# Side-chain replacements in an antibody Fv against MntR

The target is the bacterial transcriptional regulator MntR: MAITEAVENYLETILILSKKQPDVHAIDICSYLGYSRPTVSIILKKMKDEGLVTVDNDNHIRLTDSGLEVAERIYDRHEILSEFFEFLGVDRDTAAEDACKVEHDLSPATFRLLKEHYLKISGENKGE

The starting Fv, with heavy (HC) and light (LC) chains each numbered sequentially, is: VH: QVQLQESGAELVRPGASVKLSCKASGYISINDLLNWVKQRPGQGLEWIGNINLYSGNINYNQKFKDKATLTVDKSSNTAYIQLSSPTSEDSAVYYCTRDRPIRNYWGQGTTLTVSA VL: DIQLTQSPALMSASPGEKVTMTCSASSSVYFIYWYQQKPRSSPKPWIYLTSRLKSGVPARFSGSGSGTSYSLTISSMEAEDAATYYCQQFSSSSVTFGGGTKLELK

This is the structural model for those sequences.
């Protein structure tokens, strides 16, 4: 089954939460995304069945290597696009919201060139 | 392109207060943590503490809570570490680092020498 | 606070040897980060998110692990790999480094 925008958002959310706490549970995802427990449970089962996450006996959610690759890619896009829009003068909340709308739709080549341009004009090291 | 610009090397006498700086360039994320890390000659890395560049919230390693004071000037995005009553044990390289999940940066390090 | 213990503290390897060093956490962590440091240089980010190589890091390096047990592996030692390697965990409220593994060319 193809990875949907919704699945990408869940994987990104798990990555973000993992930076804040050592264990991630379904309730943390519910709180972050504003979704019901049944909705989150359905998507978690789908992601588990597709090998994107694991859920242990204590209900700790972990990204697999495949899930991490997707989460990292989308997180990078969200962060760069949000920062770029804010650099252009968009207010912080609108910049984040618009980044969410765009981050799933850019080709890899377009995003790479956009990121390179932003990092150059903002004075950030390429870090790569 | 320099992401972190650190103050220069310092030579101080014991007891003379010292303040090191680290200026962050570019966009400041809400999860933009600036850490201070100490390394004595031939020794490992010790985390001193961090400051959130956006919120100003501070976390200390308890070992350093009475030695180090962290501050930030948000108008210039410059973080500071002030070391109280320096001794020869405080002679070290002090790194500032900028940590995010996939973008992280280390400064070149500022050498502090506390001469006897 | 989470303690990170690296083993061994010191090791040597000949060119072409497989090298494995470990990082053990006192309680479970989500990710481990690895840094390479050469003499008179700042630490360089090397492996992030446990298994992801930083840009420019040779493919002979790999990172793995979960829970409390993590490792860095070099599939075939090269002279330029001689360095000290540190593991790290971090959260928004605390950061811990391991004591380091010094890898020498034999």
């Amino acid at each position: 089954m193809a990875i949907t925008e919704a699945v990408e958002n869940y994987l990104e959310t798990i990555l973000i939460l993992s930076k804040k706490q050592p264990d991630v549970h379904a309730i943390d995802i519910c709180s972050y995304l504003g979704y019901s427990r049944p909705t989150v449970s359905i998507i978690l089962k789908k992601m588990k069945d597709e090998g994107l996450v694991t859920v242990d006996n204590d209900n700790h959610i972990r990204l697999t290597d495949s899930g991490l690759e997707v989460a990292e890619r989308i997180y990078d896009r969200h962060e760069i696009l949000s920062e770029f829009f804010e650099f252009l003068g968009v207010d912080r909340d609108t910049a984040a919201e618009d980044a969410c709308k765009v981050e799933h739709d850019l080709s890899p080549a377009t995003f790479r060139l956009l990121k390179e341009h932003y990092l150059k004009i903002s004075g950030e090291n390429k870090g790569e | 392109q320099v992401q972190l610009q650190e103050s220069g090397a310092e030579l101080v006498r014991p007891g003379a207060s010292v303040k090191l700086s680290c200026k962050a360039s570019g966009y400041i994320s809400i999860n933009d943590l600036l850490n201070w890390v100490k390394q004595r000659p031939g020794q490992g890395l010790e985390w001193i503490g961090n400051i959130n560049l956006y919120s100003g919230n501070i976390n200390y390693n308890q070992k350093f809570k009475d030695k180090a004071t962290l501050t930030v000037d948000k108008s210039s995005n410059t973080a500071y570490i002030q070391l109280s009553s320096p001794t020869s044990e405080d002679s070290a390289v002090y790194y500032c680092t900028r940590d995010r999940p996939i973008r992280n940066y280390w400064g070149q390090g500022t050498t502090l020498t506390v001469s006897a | 606070d989470i303690q990170l213990t690296q083993s061994p503290a010191l090791m040597s390897a000949s060119p072409g040897e497989k090298v494995t060093m470990t990082c053990s956490a006192s309680s479970s962590v989500y990710f481990i980060y690895w840094y390479q440091q050469k003499p008179r240089s700042s630490p360089k980010p090397w492996i992030y998110l446990t298994s992801r190589l930083k840009s420019g890091v040779p493919a002979r390096f790999s990172g793995s692990g979960s829970g409390t047990s993590y490792s860095l592996t070099i599939s075939s030692m090269e002279a330029e790999d001689a360095a000290t390697y540190y593991c790290q965990q971090f959260s928004s409220s605390s950061v811990t480094f391991g004591g380091g593994t010094k890898l020498e060319l034999k």

None of these antibodies has been made or assayed, so all structures and binding effects are predictions.

## LC Y30N and LC R52N

In the starting design, LC Y30 lies against target S18, P22, V24 and R62 and hydrogen-bonds to the backbone of I61 and L63. LC R52 touches target L68 and forms a salt bridge with E72. With asparagine at both positions, predicted affinity decreases sharply. No reliable complex emerges, and the loss cannot be assigned to either replacement.

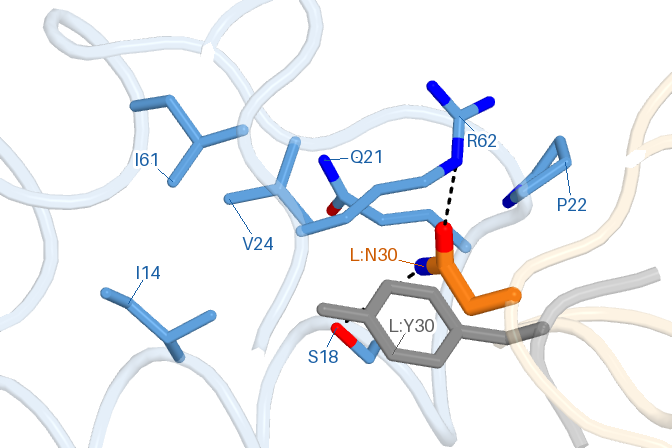
LC Y30N is shown with the old side chain gray, the new one orange, and target residues including S18, P22 and R62 blue. Only one of the repeated predictions is pictured each time, with dashes for its possible hydrogen bonds; the text counts only contacts that most of the models share.

## HC G26N, HC Y27Q and LC L49E

HC G26 grazes target S122 and E124, HC Y27 rests on target E83 and E86, and LC L49 meets target L15 and L68. The variant ranks far worse than the start. Its binding geometry is uncertain, but placing glutamate against two leucines is a plausible cost.

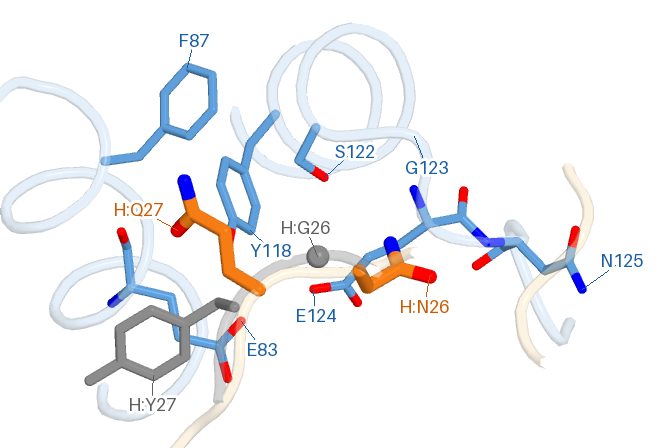
HC Y27Q and G26N, overlaid on the earlier pose, appear near target E83, F87 and E124.

## HC S29L and LC S92E

Both serines are peripheral, HC S29 brushing target R92 and LC S92 brushing target K19. Predicted affinity is lower after their replacement. The variant cannot be placed with confidence, and such slight original contacts do not explain the decrease.

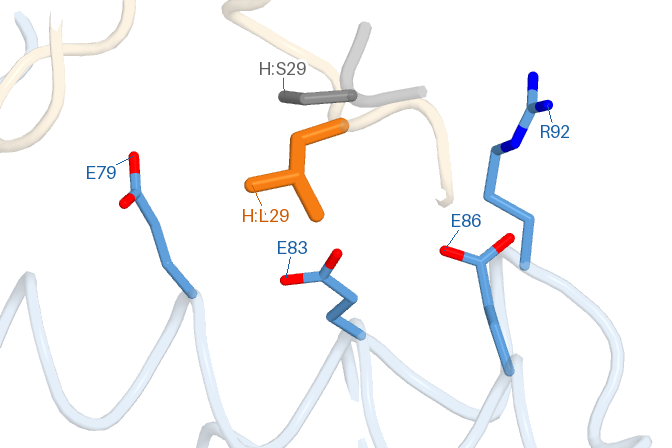
HC S29L is shown with target E83, E86 and R92.

## LC Y30V and LC Y48R

Valine replaces the LC Y30 ring beside target S18 and P22, and arginine replaces framework residue LC Y48, which hydrogen-bonds to target E72. Predicted affinity is much lower, and the new contacts are unresolved. Although arginine could in principle pair with E72, it apparently cannot compensate for removing both rings.

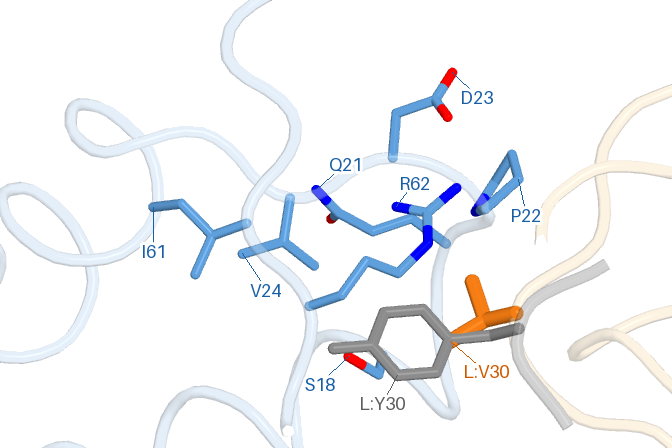
LC Y30V appears with target S18, P22, V24 and R62.

## HC Y27F and LC F90L

HC Y27 hydrogen-bonds to target E86, while LC F90 leans on target K19. With phenylalanine and leucine in their places, predicted affinity is essentially unchanged, and the starting design is kept. HC F27 contacts target E83, E86 and F87, LC L90 hardly reaches K19, and HC R100 gains a salt bridge to target E124. The ring at HC 27 seems to matter more than its hydroxyl.

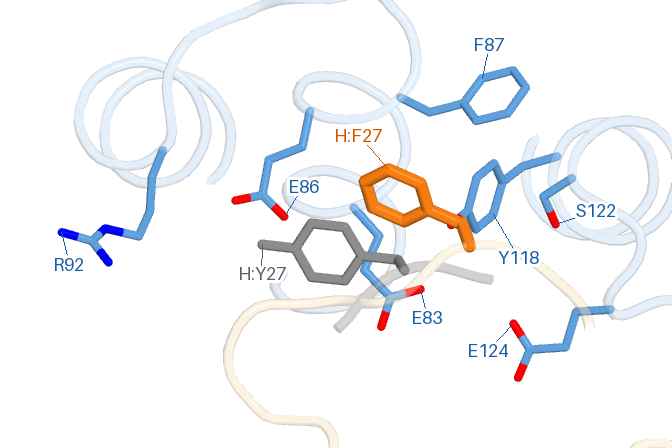
HC Y27F is drawn with target E83, E86 and F87.

## LC Y30F and LC Y33F

This variant removes the hydroxyls of LC Y30, which bonds to the target backbone at I61 and L63, and LC Y33, which skims target K19. It ranks about level with the start and is not retained. LC F30 still covers target S18, V24 and R62, suggesting that those hydrogen bonds are dispensable.

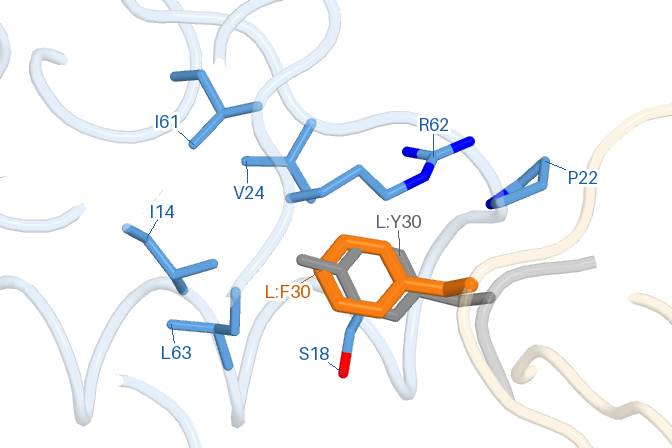
LC Y30F is shown with target S18, V24, I61, R62 and L63.

## HC S29N, HC R100H and HC Y105N

HC R100 forms salt bridges with target E79 and E83, whereas HC S29 and Y105 only graze target R92 and E124, respectively. Predicted affinity decreases. HC H100 hydrogen-bonds to E79, and the asparagines contribute little contact. Packing is also lost between HC I102 and target D76 and between LC F90 and target K19, which may compound the weaker charge pairing.

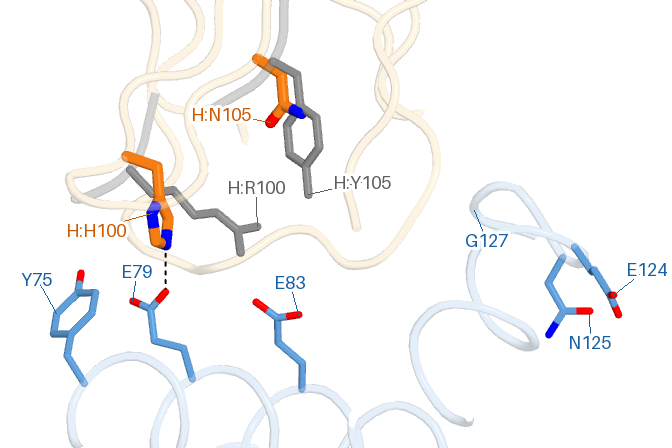
HC R100H and Y105N appear with target E79, E83 and E124.

## HC P101A and LC L49K

HC P101 sits against target K19 and Y75, and LC L49 against target L15 and L68. Introducing alanine and lysine gives a variant that ranks far worse, with no dependable pose. This second charged residue at LC 49 strengthens the suspicion that the leucine patch prefers a nonpolar partner, although alanine may also sacrifice packing.

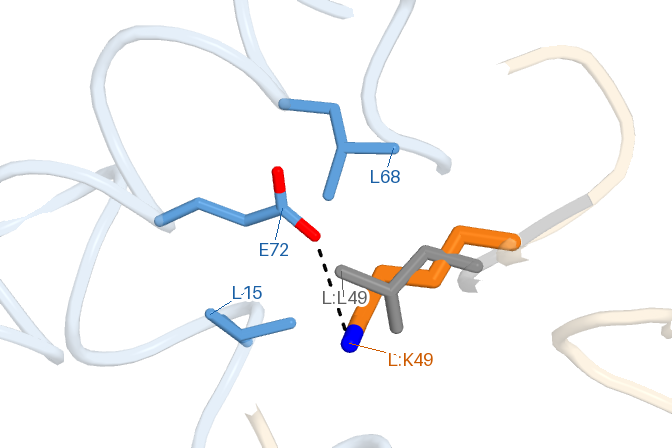
LC L49K is drawn with target L15, L68 and E72.

## HC R103G, LC R52K and LC F90I

HC R103 pairs with target E79, E83 and E124, LC R52 pairs with target E72, and LC F90 contacts target K19. The three replacements together lower predicted affinity and leave the pose uncertain. Glycine can make none of the arginine's salt bridges, a likely cost, though the milder replacements may contribute.

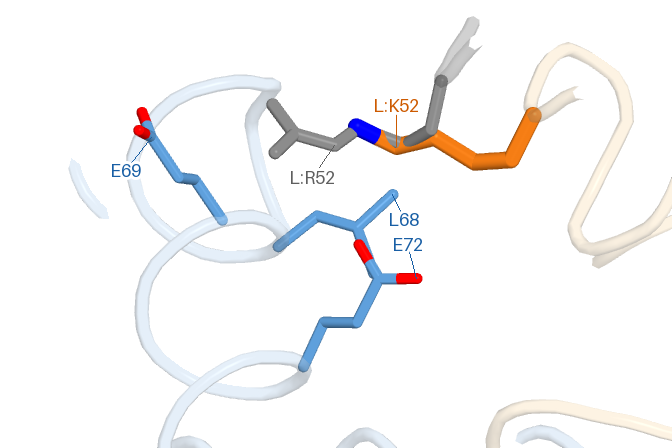
LC R52K is shown with target L68, E69 and E72.

## HC R100K, HC I102S and HC Y105K

Within CDR-H3, HC R100 bridges target E79 and E83, HC I102 lies on target E72, Y75 and D76, and HC Y105 skims target E124. Predicted affinity stays about the same, so the start remains the best design so far. HC K100 keeps the E83 bridge, HC S102 hydrogen-bonds to target D76 and K115, and HC K105 finds no stable partner. The new polar contacts may offset lost packing.

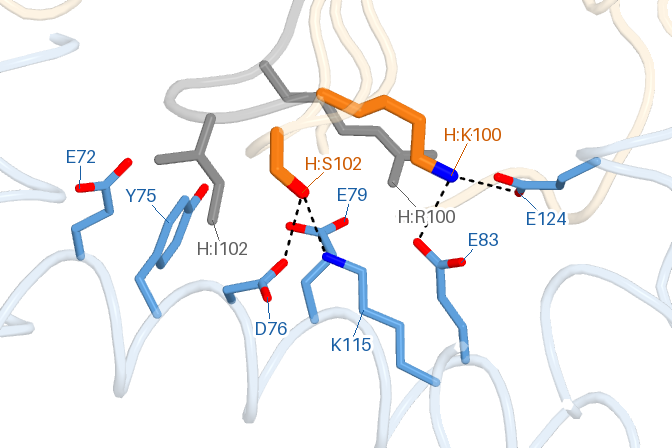
HC I102S and R100K appear with target D76, E79, E83 and K115.

## HC Y27K, HC R103V and HC Y105H

HC Y27 covers target E83 and E86, HC R103 bridges target E79, E83 and E124, and HC Y105 just reaches E124. The variant ranks far worse, and its contacts cannot be established. Losing both the ring and the arginine from this acidic surface probably costs more than lysine can restore.

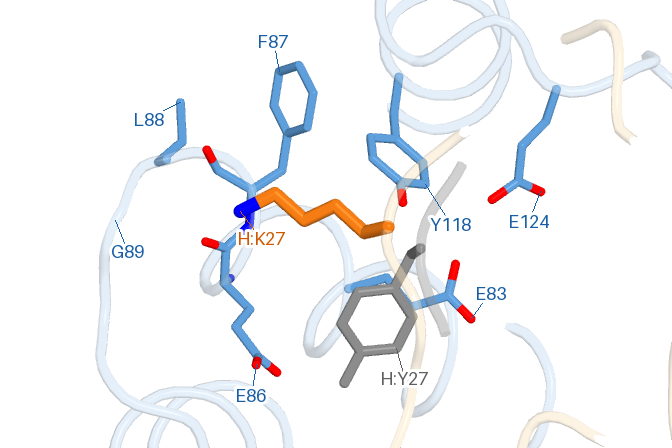
HC Y27K, overlaid on the earlier pose, is shown with target E83, E86 and F87.

## HC P101V and LC S28R

Valine replaces HC P101 against target K19 and Y75, and arginine replaces LC S28, which scarcely reaches target P22. Predicted affinity increases, and both replacements are carried forward. HC V101 preserves the proline's contacts, while LC R28 forms a salt bridge with target D23 and hydrogen-bonds to H60. Its longer reach may outweigh repulsion from target R62, though valine could share the credit.

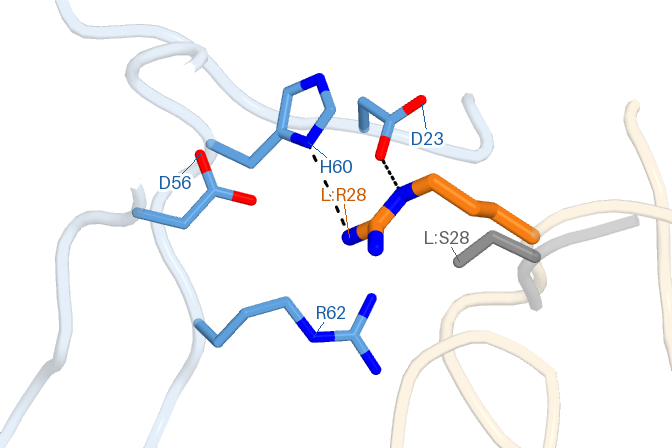
LC S28R is drawn with target D23, H60 and R62.

## HC I30L, LC Y30K and LC Y48L

In the best design so far, HC I30 brushes target R92, LC Y30 covers target S18, P22, V24 and R62, and LC Y48 hydrogen-bonds to target E72. Predicted affinity decreases steeply, with no trustworthy pose. Lysine may be repelled by R62, and leucine cannot supply the hydrogen bond to E72; either could contribute.

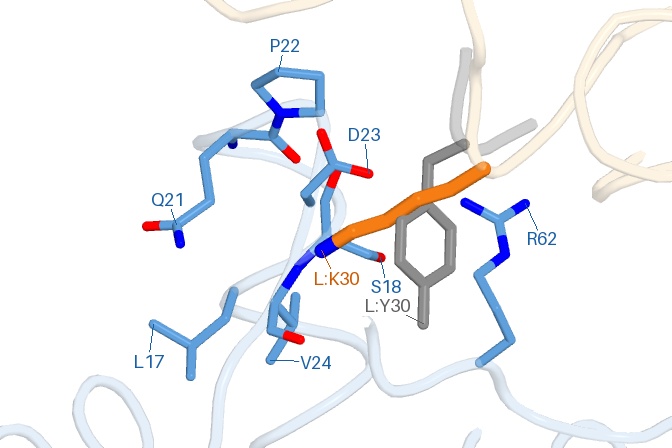
LC Y30K, overlaid on the earlier pose, appears with target S18, P22 and R62.

## HC N31H and LC F90T

HC N31 only grazes target Y75, and LC F90 now has little contact with target K19. With histidine and threonine, predicted affinity is higher, and the variant becomes the best design so far. HC H31 rests on target I16 and Y75, LC T90 hydrogen-bonds to the backbone of target K19, and LC Y33 settles against that lysine. Turning two marginal contacts into definite ones probably explains the gain, though their shares cannot be separated.

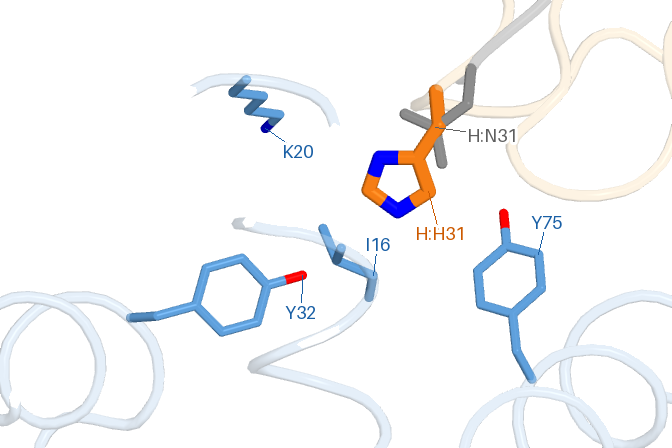
HC N31H is shown with target I16, K20, Y32 and Y75.

## HC Y54R, HC R100N and LC Y30N

HC Y54 leans on target R92, HC R100 pairs with target E83, and LC Y30 spans target S18, P22, V24 and R62. The variant ranks better, and all three replacements are kept. HC N100 hydrogen-bonds to target E79 and, through its own backbone, to K19. LC N30 bonds to the target backbone at S18, Q21 and P22. HC R54 stays against R92 despite their like charges.

Nearby, HC V101 shifts from target K19 toward I16, and LC R28 trades its bridge with target D23 for contact with R62. The new hydrogen bonds may outweigh the lost salt bridges. Because LC Y30N also appears in the first variant, that earlier loss may reflect LC R52N or the different surrounding sequence.

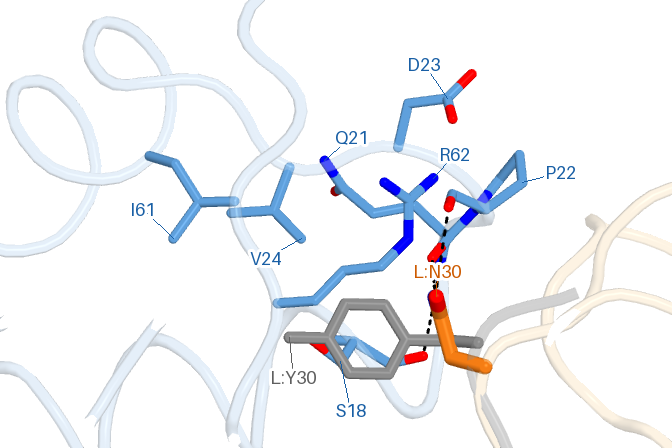
LC Y30N is drawn with target S18, Q21, P22 and R62.

## HC Y27E and HC R103P

HC Y27 now lies across target S82, E83 and E86, and HC R103 pairs with E83. Predicted affinity is much lower with glutamate and proline, and the complex is poorly defined. Glutamate would face an already acidic helix, while proline removes a positive charge and may distort CDR-H3.

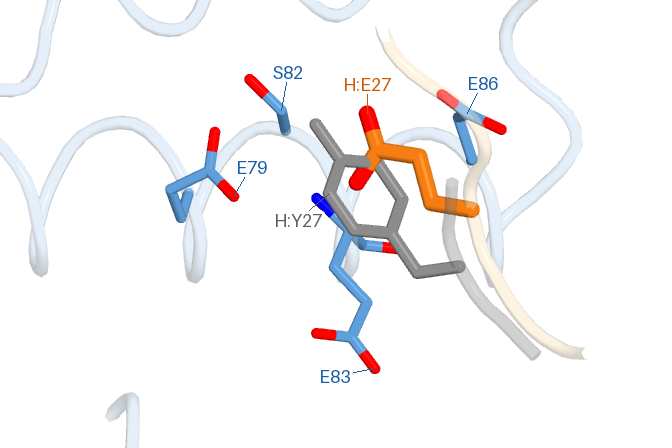
HC Y27E, overlaid on the earlier pose, appears with target S82, E83 and E86.

## LC R28S and LC N30K

LC R28 lies against target R62, while LC N30 bonds to the target backbone at S18, Q21 and P22. This variant ranks far worse than the best design so far. LC S28 makes little contact, and LC K30 keeps only the P22 hydrogen bond while bringing its charge near R62. LC T90 and S91 also lose their bonds to the target backbone. New contacts with target K20 apparently cannot make up for these changes.

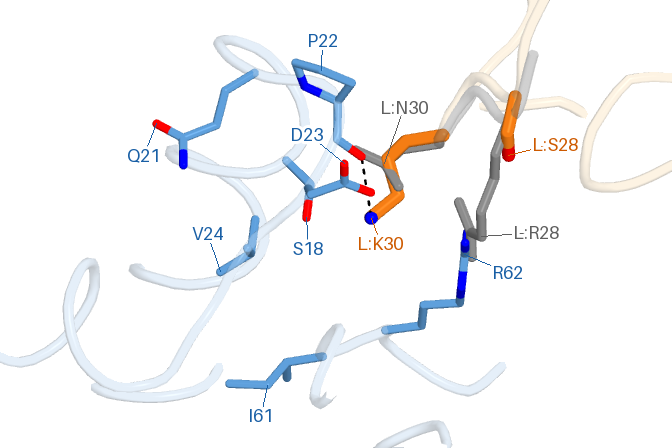
LC N30K and R28S are shown with target S18, Q21, P22 and R62.

## The design with HC N31H, Y54R, R100N and P101V and LC S28R, Y30N and F90T

The best design overall ranks far better than the start and has a confidently predicted interface. Its sequence is: VH: QVQLQESGAELVRPGASVKLSCKASGYISIHDLLNWVKQRPGQGLEWIGNINLRSGNINYNQKFKDKATLTVDKSSNTAYIQLSSPTSEDSAVYYCTRDNVIRNYWGQGTTLTVSA VL: DIQLTQSPALMSASPGEKVTMTCSASSRVNFIYWYQQKPRSSPKPWIYLTSRLKSGVPARFSGSGSGTSYSLTISSMEAEDAATYYCQQTSSSSVTFGGGTKLELK

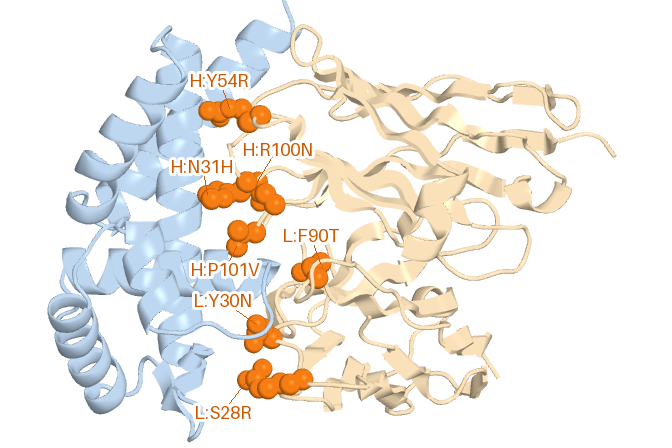
The final complex is shown with the target pale blue, the binder pale orange, and the side chains that differ from the start as orange spheres.

Since every variant combines replacements, the preferences of single positions are inferences. Along the target's acidic helix, the predictions favor an aromatic ring at HC 27 over E83 and E86, arginine at HC 103 to pair with E83, and LC Y48 and R52 to engage E72. HC 100 need not be charged, as asparagine can hydrogen-bond to target E79. The nonpolar surface of target L15, I16, L68 and Y75 suits rings and aliphatic side chains, supplied by HC H31, V101 and I102 and LC F31 and L49.

Around target S18 to P22, the predictions favor small polar side chains that bond to the backbone, namely LC N30 and T90, with HC D99 and LC Y33 holding target K19 and LC R28 lying on target R62. They disfavor charge at LC 49, lysine at LC 30, loss of the rings at HC 27 and LC 48, and removal of the arginine at HC 103.